Sequence changes in an antibody Fv modelled against glutaredoxin

The starting design was an antibody Fv that sat across several loops and helices of a glutaredoxin from Pseudomonadota, touching it with both chains. All structures and binding outcomes here were computed, and none came from an assay.

Target sequence: MTNVIMYKTPICPYCTKAKGLLQRKGITNITEIDISTSDALREEMLTRSGGRKTVPQIFIGSTHVGGCDDLYELDRQGGLDKLLEGLSSNALK

Starting design: VH: QITLKESGPTLVKPTQTLTLTCTVSGFSLTDYSVNWIRQPPGKALEWLGVIAIDGETYYNAAFMSRLTITKDNSKNQVVLTMNNMDPVDTATYYCARMMIEGEQIGMDYWGQGTLVTVSS VL: DIQMTQSPSSLSASVGDRVTITCKASQDVGLYVAWYQQKPGKAPKLLIYDAHTRLTGVPDRFSGSGYGTDFTFTISSLQPEDIATYFCQQMFSSSLTFGQGTKLEIK

Predicted structure:
């Protein structure tokens, strides 16, 4: 199972763009965490992202990909397909 | 070259339904969210709602019972519908694009605004 | 909804003065505050987003700061063309509320 987590706010255009790319890659189960609902969730995002204060923040398995632009750049470089395949096929490391 | 333009100006009677069309140019509605904002004469800006690139909508709770925002991506149009108009709804209505660069959010381009007068 | 309370509601200052406007959110909104300038008869113009980032083309005399609930907008050296009403807006919740505005006049 692919574990994809995205931290967001309710009105987040770049979160919508990032979700669209992931869905095009066949990801049907994205865990969306709305940081506007709790200070604890916002602190969780800050801690996991190493201090990133903006949304989206995207995690694929244990890898912090970053935001929407980071996700698209990773895809442009071919790294997104590899990362997603690693989760599905029981990454060999 | 990015523009947004609200239809009107419009005169409506109390209890009637307002319909405003925002026509956009220089960008695609599949790439940018569009907001509606109003400003009563001499008063503060009031955010009404937004339609996202995927068509999802969010509304100001004070207006959501009588407010609908829709769009047609191929026509470059975003439509505001507001039911049961009252003289207190007299205001300038703006549409505004949201999203700037990177992952930052702001309303970077606005229409010129259109006056809606609800007759007394 | 998150309320945004601006202070002061109006002020007068001289050309060259440092002008400070504050905005207080009713709950923590992180960095998600924008500042707008509205000249009479015109649509608002975005100046600052993410609390402190100037939009490209905005003069250096405009700045913003703050995090959480307390936000400050500053004009370092007031110019005649800065006569306007200034609004803050939070971009954090499901309702993108504006402050009530601060009307700036030049003496």
């Amino acid at each position: 199972m692919t574990n994809v987590i995205m931290y967001k706010t309710p009105i987040c255009p770049y979160c919508t763009k990032a979700k669209g790319l992931l869905q095009r890659k066949g990801i049907t189960n994205i865990t969306e965490i709305d940081i506007s609902t709790s200070d604890a969730l916002r602190e969780e995002m800050l801690t996991r992202s190493g201090g990133r204060k903006t949304v989206p923040q995207i995690f694929i398995g244990s890898t912090h990909v970053g935001g929407c632009d980071d996700l698209y750049e990773l895809d442009r470089q071919g790294g997104l397909d590899k990362l997603l395949e690693g989760l599905s096929s029981n990454a060999l490391k | 070259q990015i523009t947004l333009k609200e239809s009107g100006p419009t005169l409506v009677k109390p209890t009637q339904t307002l319909t405003l069309t925002c026509t956009v140019s220089g960008f695609s509605l599949t790439d940018y969210s569009v907001n509606w904002i109003r400003q009563p004469p001499g008063k503060a800006l009031e955010w009404l709602g937004v339609i996202a690139i995927d068509g999802e909508t969010y509304y100001n709770a004070a207006f959501m019972s009588r407010l609908t925002i829709t769009k047609d991506n191929s026509k470059n149009q975003v439509v505001l519908t507001m039911n049961n108009m009252d003289p207190v709804d007299t205001a300038t209505y703006y549409c505004a694009r949201m999203m700037i660069e990177g992952e930052q959010i702001g309303m970077d381009y606005w229409g010129q605004g259109t006056l809606v007068t609800v007759s007394s | 909804d998150i309320q945004m309370t601006q202070s002061p509601s109006s002020l007068s200052a001289s050309v060259g003065d440092r002008v400070t406007i504050t905005c207080k959110a009713s709950q923590d909104v992180g960095l998600y505050v924008a500042w707008y300038q509205q000249k009479p008869g015109k649509a608002p113009k975005l100046l600052i987003y993410d609390a402190h980032t100037r939009l490209t083309g905005v003069p250096d005399r405009f700045s913003g700061s703050g995090y959480g609930t307390d936000f400050t907008f500053t004009i370092s050296s007031l110019q005649p063309e800065d006569i306007a009403t200034y609004f803050c807006q939070q971009m954090f919740s499901s309702s993108l509320t504006f402050g009530q505005g601060t009307k700036l006049e030049i003496k």

H: and L: mark the binder's heavy and light chains, each numbered sequentially, and residues without a prefix belong to the target.

At the start, H:Trp47, H:Val50, H:Tyr58, H:Met98 and L:Leu96 surrounded the target's Ile11, while CDR-H3 ran along Pro13 and Tyr14 toward Cys68. L:Phe92 lay against Thr9, Ile35 and Ser36, and L:Asp28 formed a salt bridge with Arg42. Each candidate was built on the working design, meaning the best one up to that point.

1. The H:Ser33Asp + H:Ile100Met candidate was predicted to engage the target more strongly than the start, and became the working design. In CDR-H1, aspartate rested on Pro13, which serine had only grazed. In CDR-H3, isoleucine had hardly reached Tyr14, whereas methionine covered Pro13 and Tyr14 and hydrogen-bonded to the latter through its backbone. A flexible, unbranched side chain may fit these rings better, though neither change was tested alone.

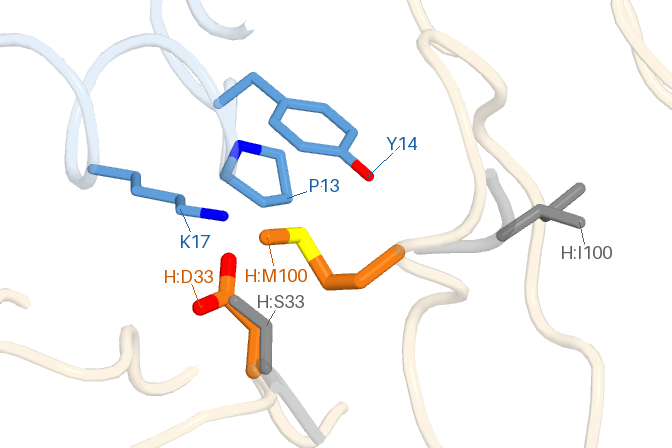
H:Ser33Asp + H:Ile100Met near Pro13, Tyr14 and Lys17, with old side chains gray, new ones orange and target residues blue. These views use one predicted model apiece and draw its polar contacts as dashes; the description keeps to bonds found in a majority of the models.

2. H:Val50Ile was modelled as about as good a binder as the working design, and was not kept. Either side chain at this CDR-H2 position touched Ile11, so the extra carbon apparently added little to an existing hydrophobic contact.

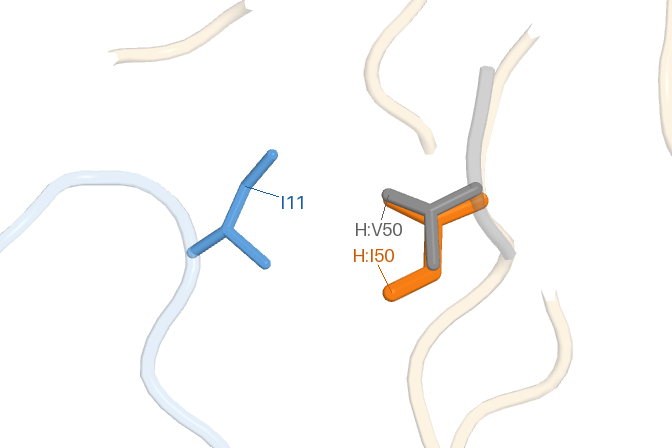
H:Val50Ile beside the target's Ile11.

3. With L:Gly30Ser + L:Met91Leu in place, predicted binding rose, and both changes were carried forward. The CDR-L1 serine brushed Arg42, as glycine had, and also Lys53. Neither residue at the CDR-L3 site made a lasting target contact. Elsewhere, H:Glu103 gained contact with Gly67 and hydrogen bonds to the Cys68 and Asp69 backbones, while L:Asp28 lost its packing against Arg42 and L:Tyr32 its bond to Lys53. The benefit may therefore have been indirect.

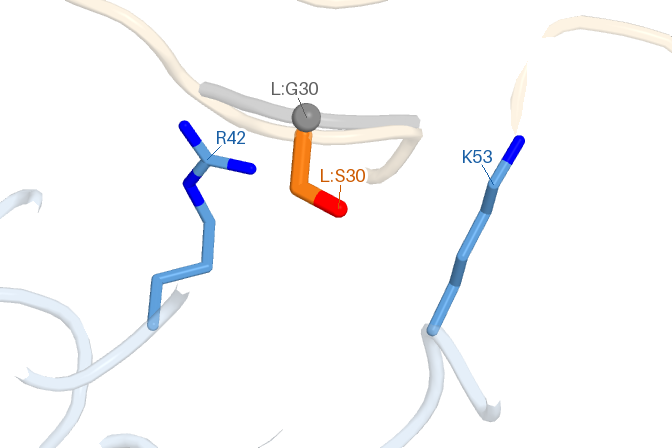
L:Gly30Ser near the target's Arg42 and Lys53.

4. H:Gly102Leu + L:Leu96Lys was computed to engage the target far less strongly than the working design. The CDR-H3 glycine had skimmed Tyr14 and Asp69, and the CDR-L3 leucine had leaned on Ile11. This candidate could not be placed reliably, so its contacts were unknown. A charge in the hydrophobic cluster around Ile11 was a plausible cost, as was added bulk in CDR-H3.

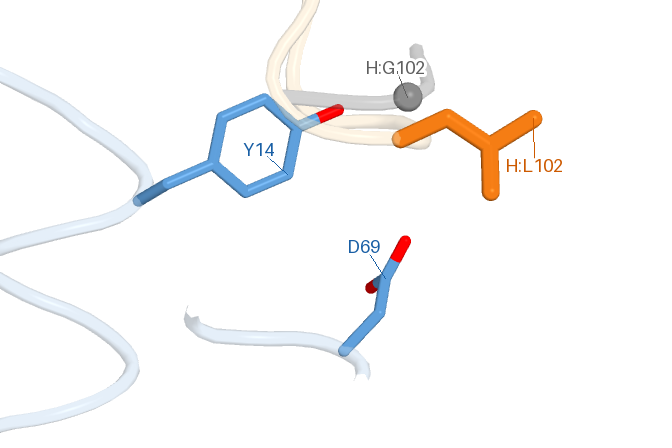
H:Gly102Leu with the target's Tyr14 and Asp69.

5. H:Met100Tyr was a far worse binder than the working design in the prediction. Tyrosine kept the backbone hydrogen bond to Tyr14, but lay against Lys17 and gave up methionine's packing on Pro13 and Tyr14. The rigid ring probably could not settle where the flexible chain had.

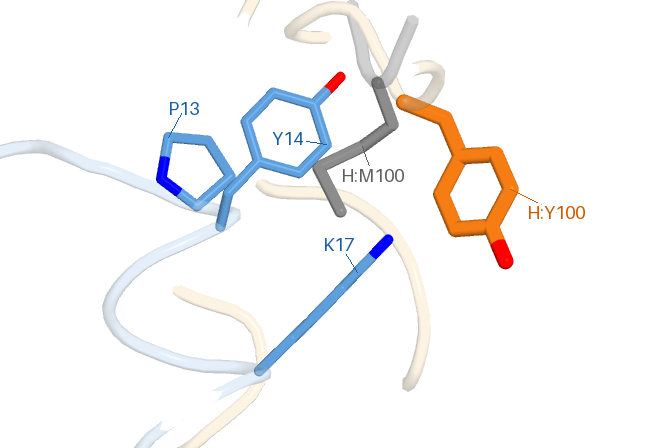
H:Met100Tyr near the target's Pro13, Tyr14 and Lys17.

6. With L:Ser94Leu in place, modelled binding fell. This CDR-L3 serine had touched Pro10, and leucine reached Ile11 as well. However, H:Trp47 came off Ile11, and H:Tyr58 lost both its packing and its hydrogen bond at Pro10. The larger side chain seemed to gain contact at its neighbours' expense.

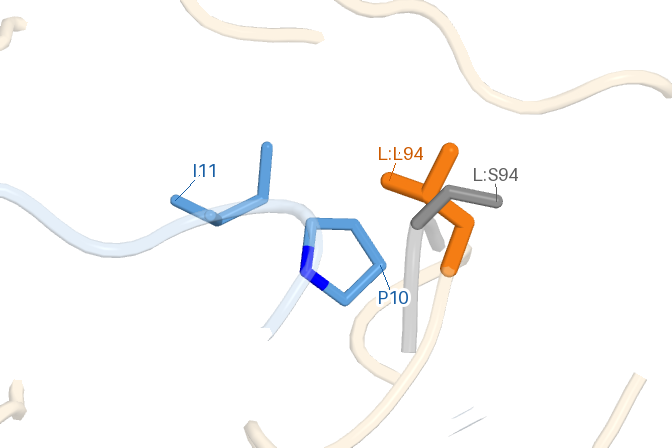
L:Ser94Leu beside the target's Pro10 and Ile11.

7. H:Tyr58Lys + L:Ser93Asp was expected to engage the target about as strongly as the working design, which stayed unchanged. In CDR-H2, lysine retained tyrosine's contact with Ile11 but neither its packing nor its hydrogen bond at Pro10. The CDR-L3 aspartate, like serine, only grazed Pro10, Ile11 and Ser36. New contacts from H:Ile53 to Thr16 and L:Leu31 to Thr54 may have offset the loss.

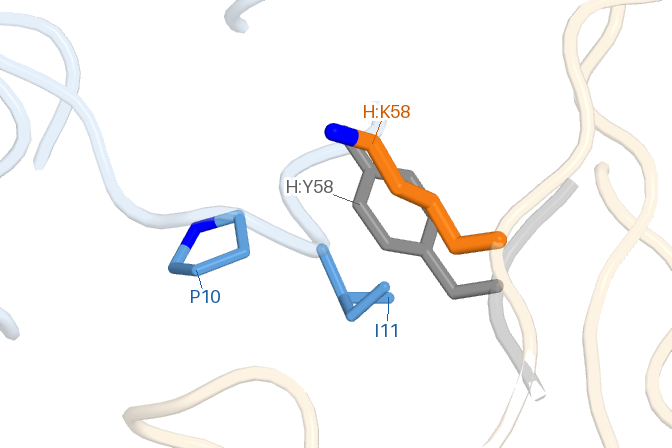
H:Tyr58Lys beside the target's Pro10 and Ile11.

8. H:Met100Thr + L:Leu31Arg gave a far worse predicted binder than the working design. Threonine preserved methionine's contacts with Pro13 and Tyr14, including the backbone hydrogen bond. In CDR-L1, leucine had lightly touched Lys53 and Thr54, and arginine brushed only Thr54. The contacts did not explain so large a drop.

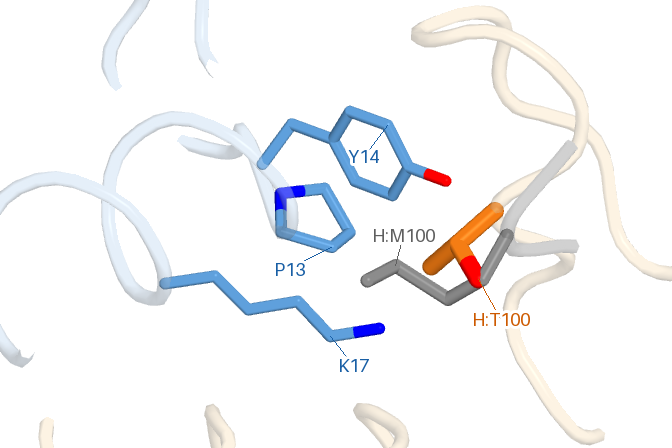
H:Met100Thr near the target's Pro13, Tyr14 and Lys17.

9. With H:Asp33Leu + L:Ser93His in place, computed binding fell sharply. Leucine met Pro13 as aspartate had, and histidine settled against Ser36, which serine had scarcely reached. Nothing in these contacts accounted for the loss, a reminder that more contact need not mean a better fit.

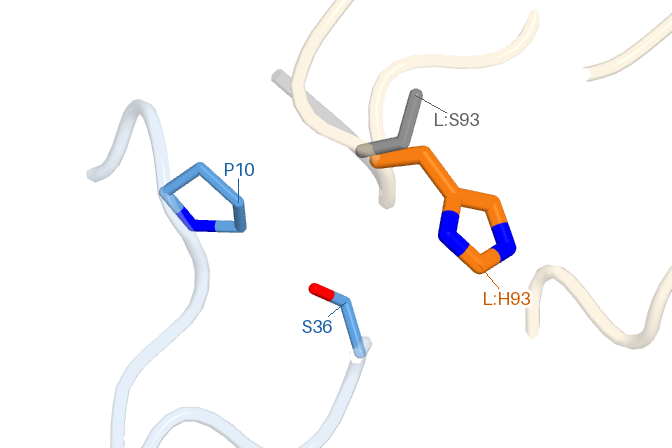
L:Ser93His near the target's Pro10 and Ser36.

10. H:Met100Val + H:Gly102Ile was predicted to engage the target less strongly than the working design. Valine touched Pro13, Tyr14 and Lys17 but lacked methionine's backbone hydrogen bond to Tyr14. Isoleucine formed such a bond where glycine had made only glancing contact. Two beta-branched residues may have restricted the loop's shape.

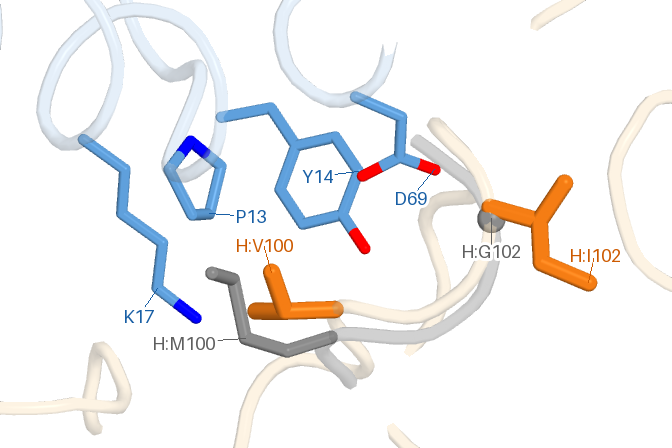
H:Met100Val + H:Gly102Ile with the target's Pro13, Tyr14, Lys17 and Asp69.

11. H:Glu101Val + H:Gln104Phe was modelled as a far worse binder than the working design. Valine kept glutamate's backbone bond to Tyr14, and phenylalanine, like glutamine, hardly touched that residue. Between them, H:Glu103 lost its packing against Tyr14. The two hydrophobic replacements may have shifted CDR-H3 without burying useful surface.

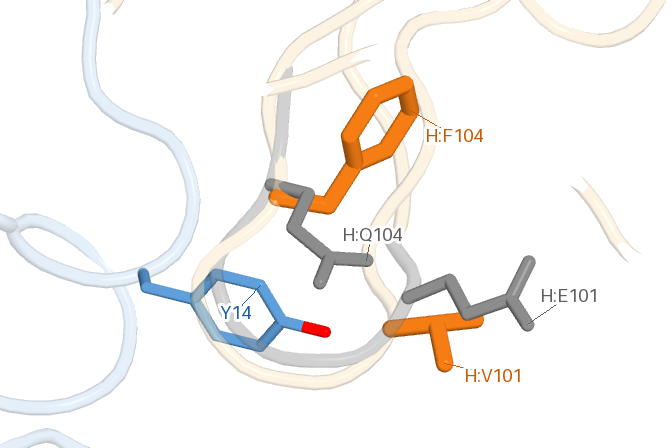
H:Glu101Val + H:Gln104Phe near the target's Tyr14.

12. With H:Met100Asp + L:Phe92Leu in place, predicted binding fell. Aspartate held on to Tyr14 and formed a salt bridge with Lys17, but left Pro13. In CDR-L3, leucine kept only Ser36 from phenylalanine's patch of Thr9, Ile35 and Ser36, and L:Tyr67 lost a hydrogen bond to Arg42. The new charge pair apparently could not cover these losses.

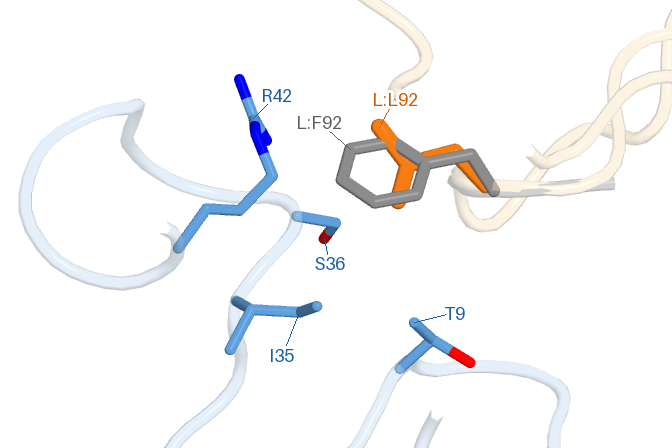
L:Phe92Leu with the target's Thr9, Ile35, Ser36 and Arg42.

13. H:Met100Phe + L:Phe92Leu was computed to engage the target far less strongly than the working design. Phenylalanine kept methionine's contacts and added Lys17, while leucine again lost Thr9 and Ile35. Only H:100 distinguished this candidate from the previous one, suggesting that an aromatic ring suited the site less well than aspartate, despite its broader packing.

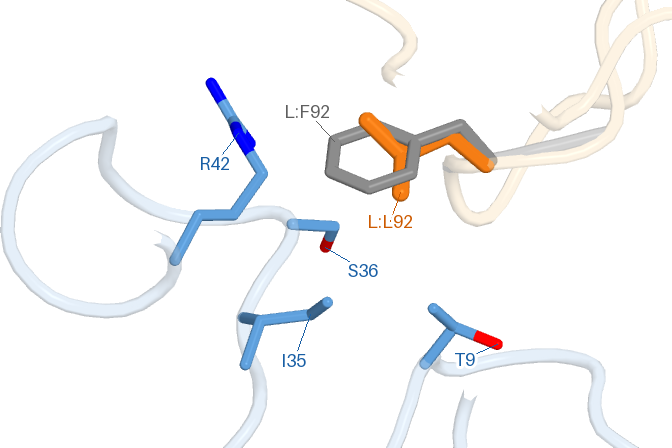
L:Phe92Leu near the target's Thr9, Ile35, Ser36 and Arg42.

14. H:Met100Phe + L:Phe92His was a far worse predicted binder than the working design. This time phenylalanine kept only the backbone bond to Tyr14, and histidine reached Ile35 and Ser36 but not Thr9. Reduced packing at either site could have contributed.

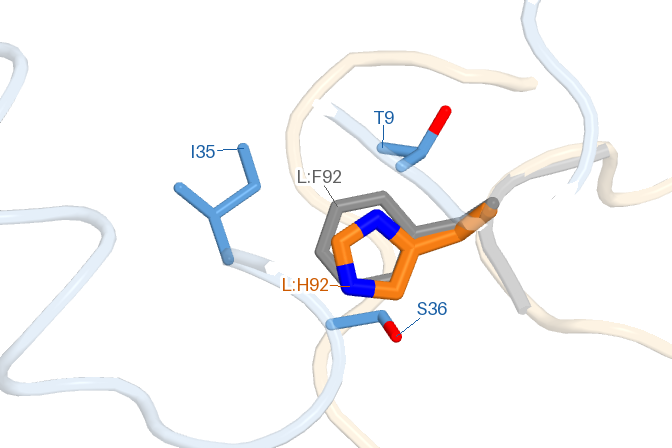
L:Phe92His beside the target's Thr9, Ile35 and Ser36.

15. With H:Gln104Gly in place, modelled binding rose, and the change was kept. Glycine, like glutamine, only grazed Tyr14. Elsewhere, H:Met100 gained contact with Lys17, H:Glu103 with Asp69 and H:Ile53 with Thr16, while H:Asp33 eased off Pro13 and H:Glu103 off Gly67. Glycine's backbone freedom may have let CDR-H3 seat itself better.

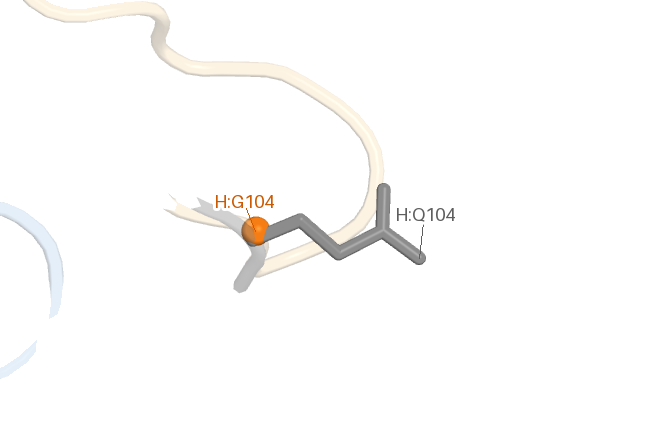
H:Gln104Gly, with no target residue close enough to be drawn.

The best design overall was candidate 15, carrying H:Ser33Asp + H:Ile100Met + H:Gln104Gly + L:Gly30Ser + L:Met91Leu. It was predicted to bind far better than the start, and its interface was modelled with confidence.

Final design: VH: QITLKESGPTLVKPTQTLTLTCTVSGFSLTDYDVNWIRQPPGKALEWLGVIAIDGETYYNAAFMSRLTITKDNSKNQVVLTMNNMDPVDTATYYCARMMMEGEGIGMDYWGQGTLVTVSS VL: DIQMTQSPSSLSASVGDRVTITCKASQDVSLYVAWYQQKPGKAPKLLIYDAHTRLTGVPDRFSGSGYGTDFTFTISSLQPEDIATYFCQQLFSSSLTFGQGTKLEIK

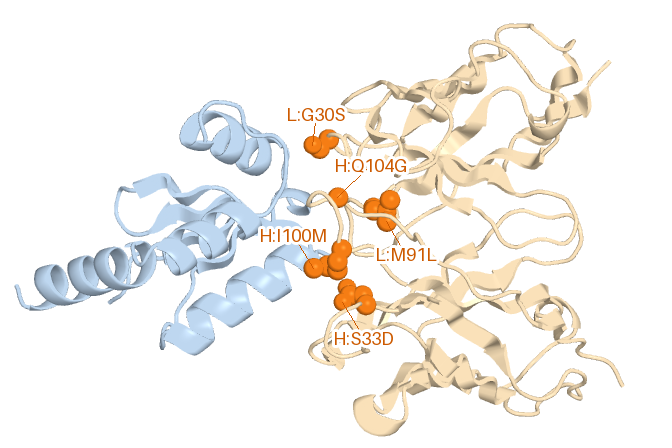
The final complex, with the target pale blue, the binder pale orange and side chains that differ from the start as orange spheres.

Overall, the predictions favored hydrophobic and aromatic residues around the target's Ile11, supplied by H:Trp47, H:Val50, H:Tyr58 and L:Leu96, with a small serine nearby at L:94. Isoleucine at H:50 was tolerated, as was lysine at H:58 alongside L:Ser93Asp. Against Pro13, Tyr14 and Lys17, they favored flexible methionine at H:100 in a loop with glycines at H:102 and H:104, where H:Glu103 reached the Cys68 and Asp69 backbones. L:Phe92 covered Thr9, Ile35 and Ser36, and L:Asp28 paired with Arg42.

The clearest things to avoid were tyrosine at H:100 and leucine at L:94, each tested alone. Lysine at L:96, bulk at H:102 or H:104, and smaller residues at L:92 also appeared in candidates with poorer predicted binding, but always with a second change, so their individual costs remained uncertain.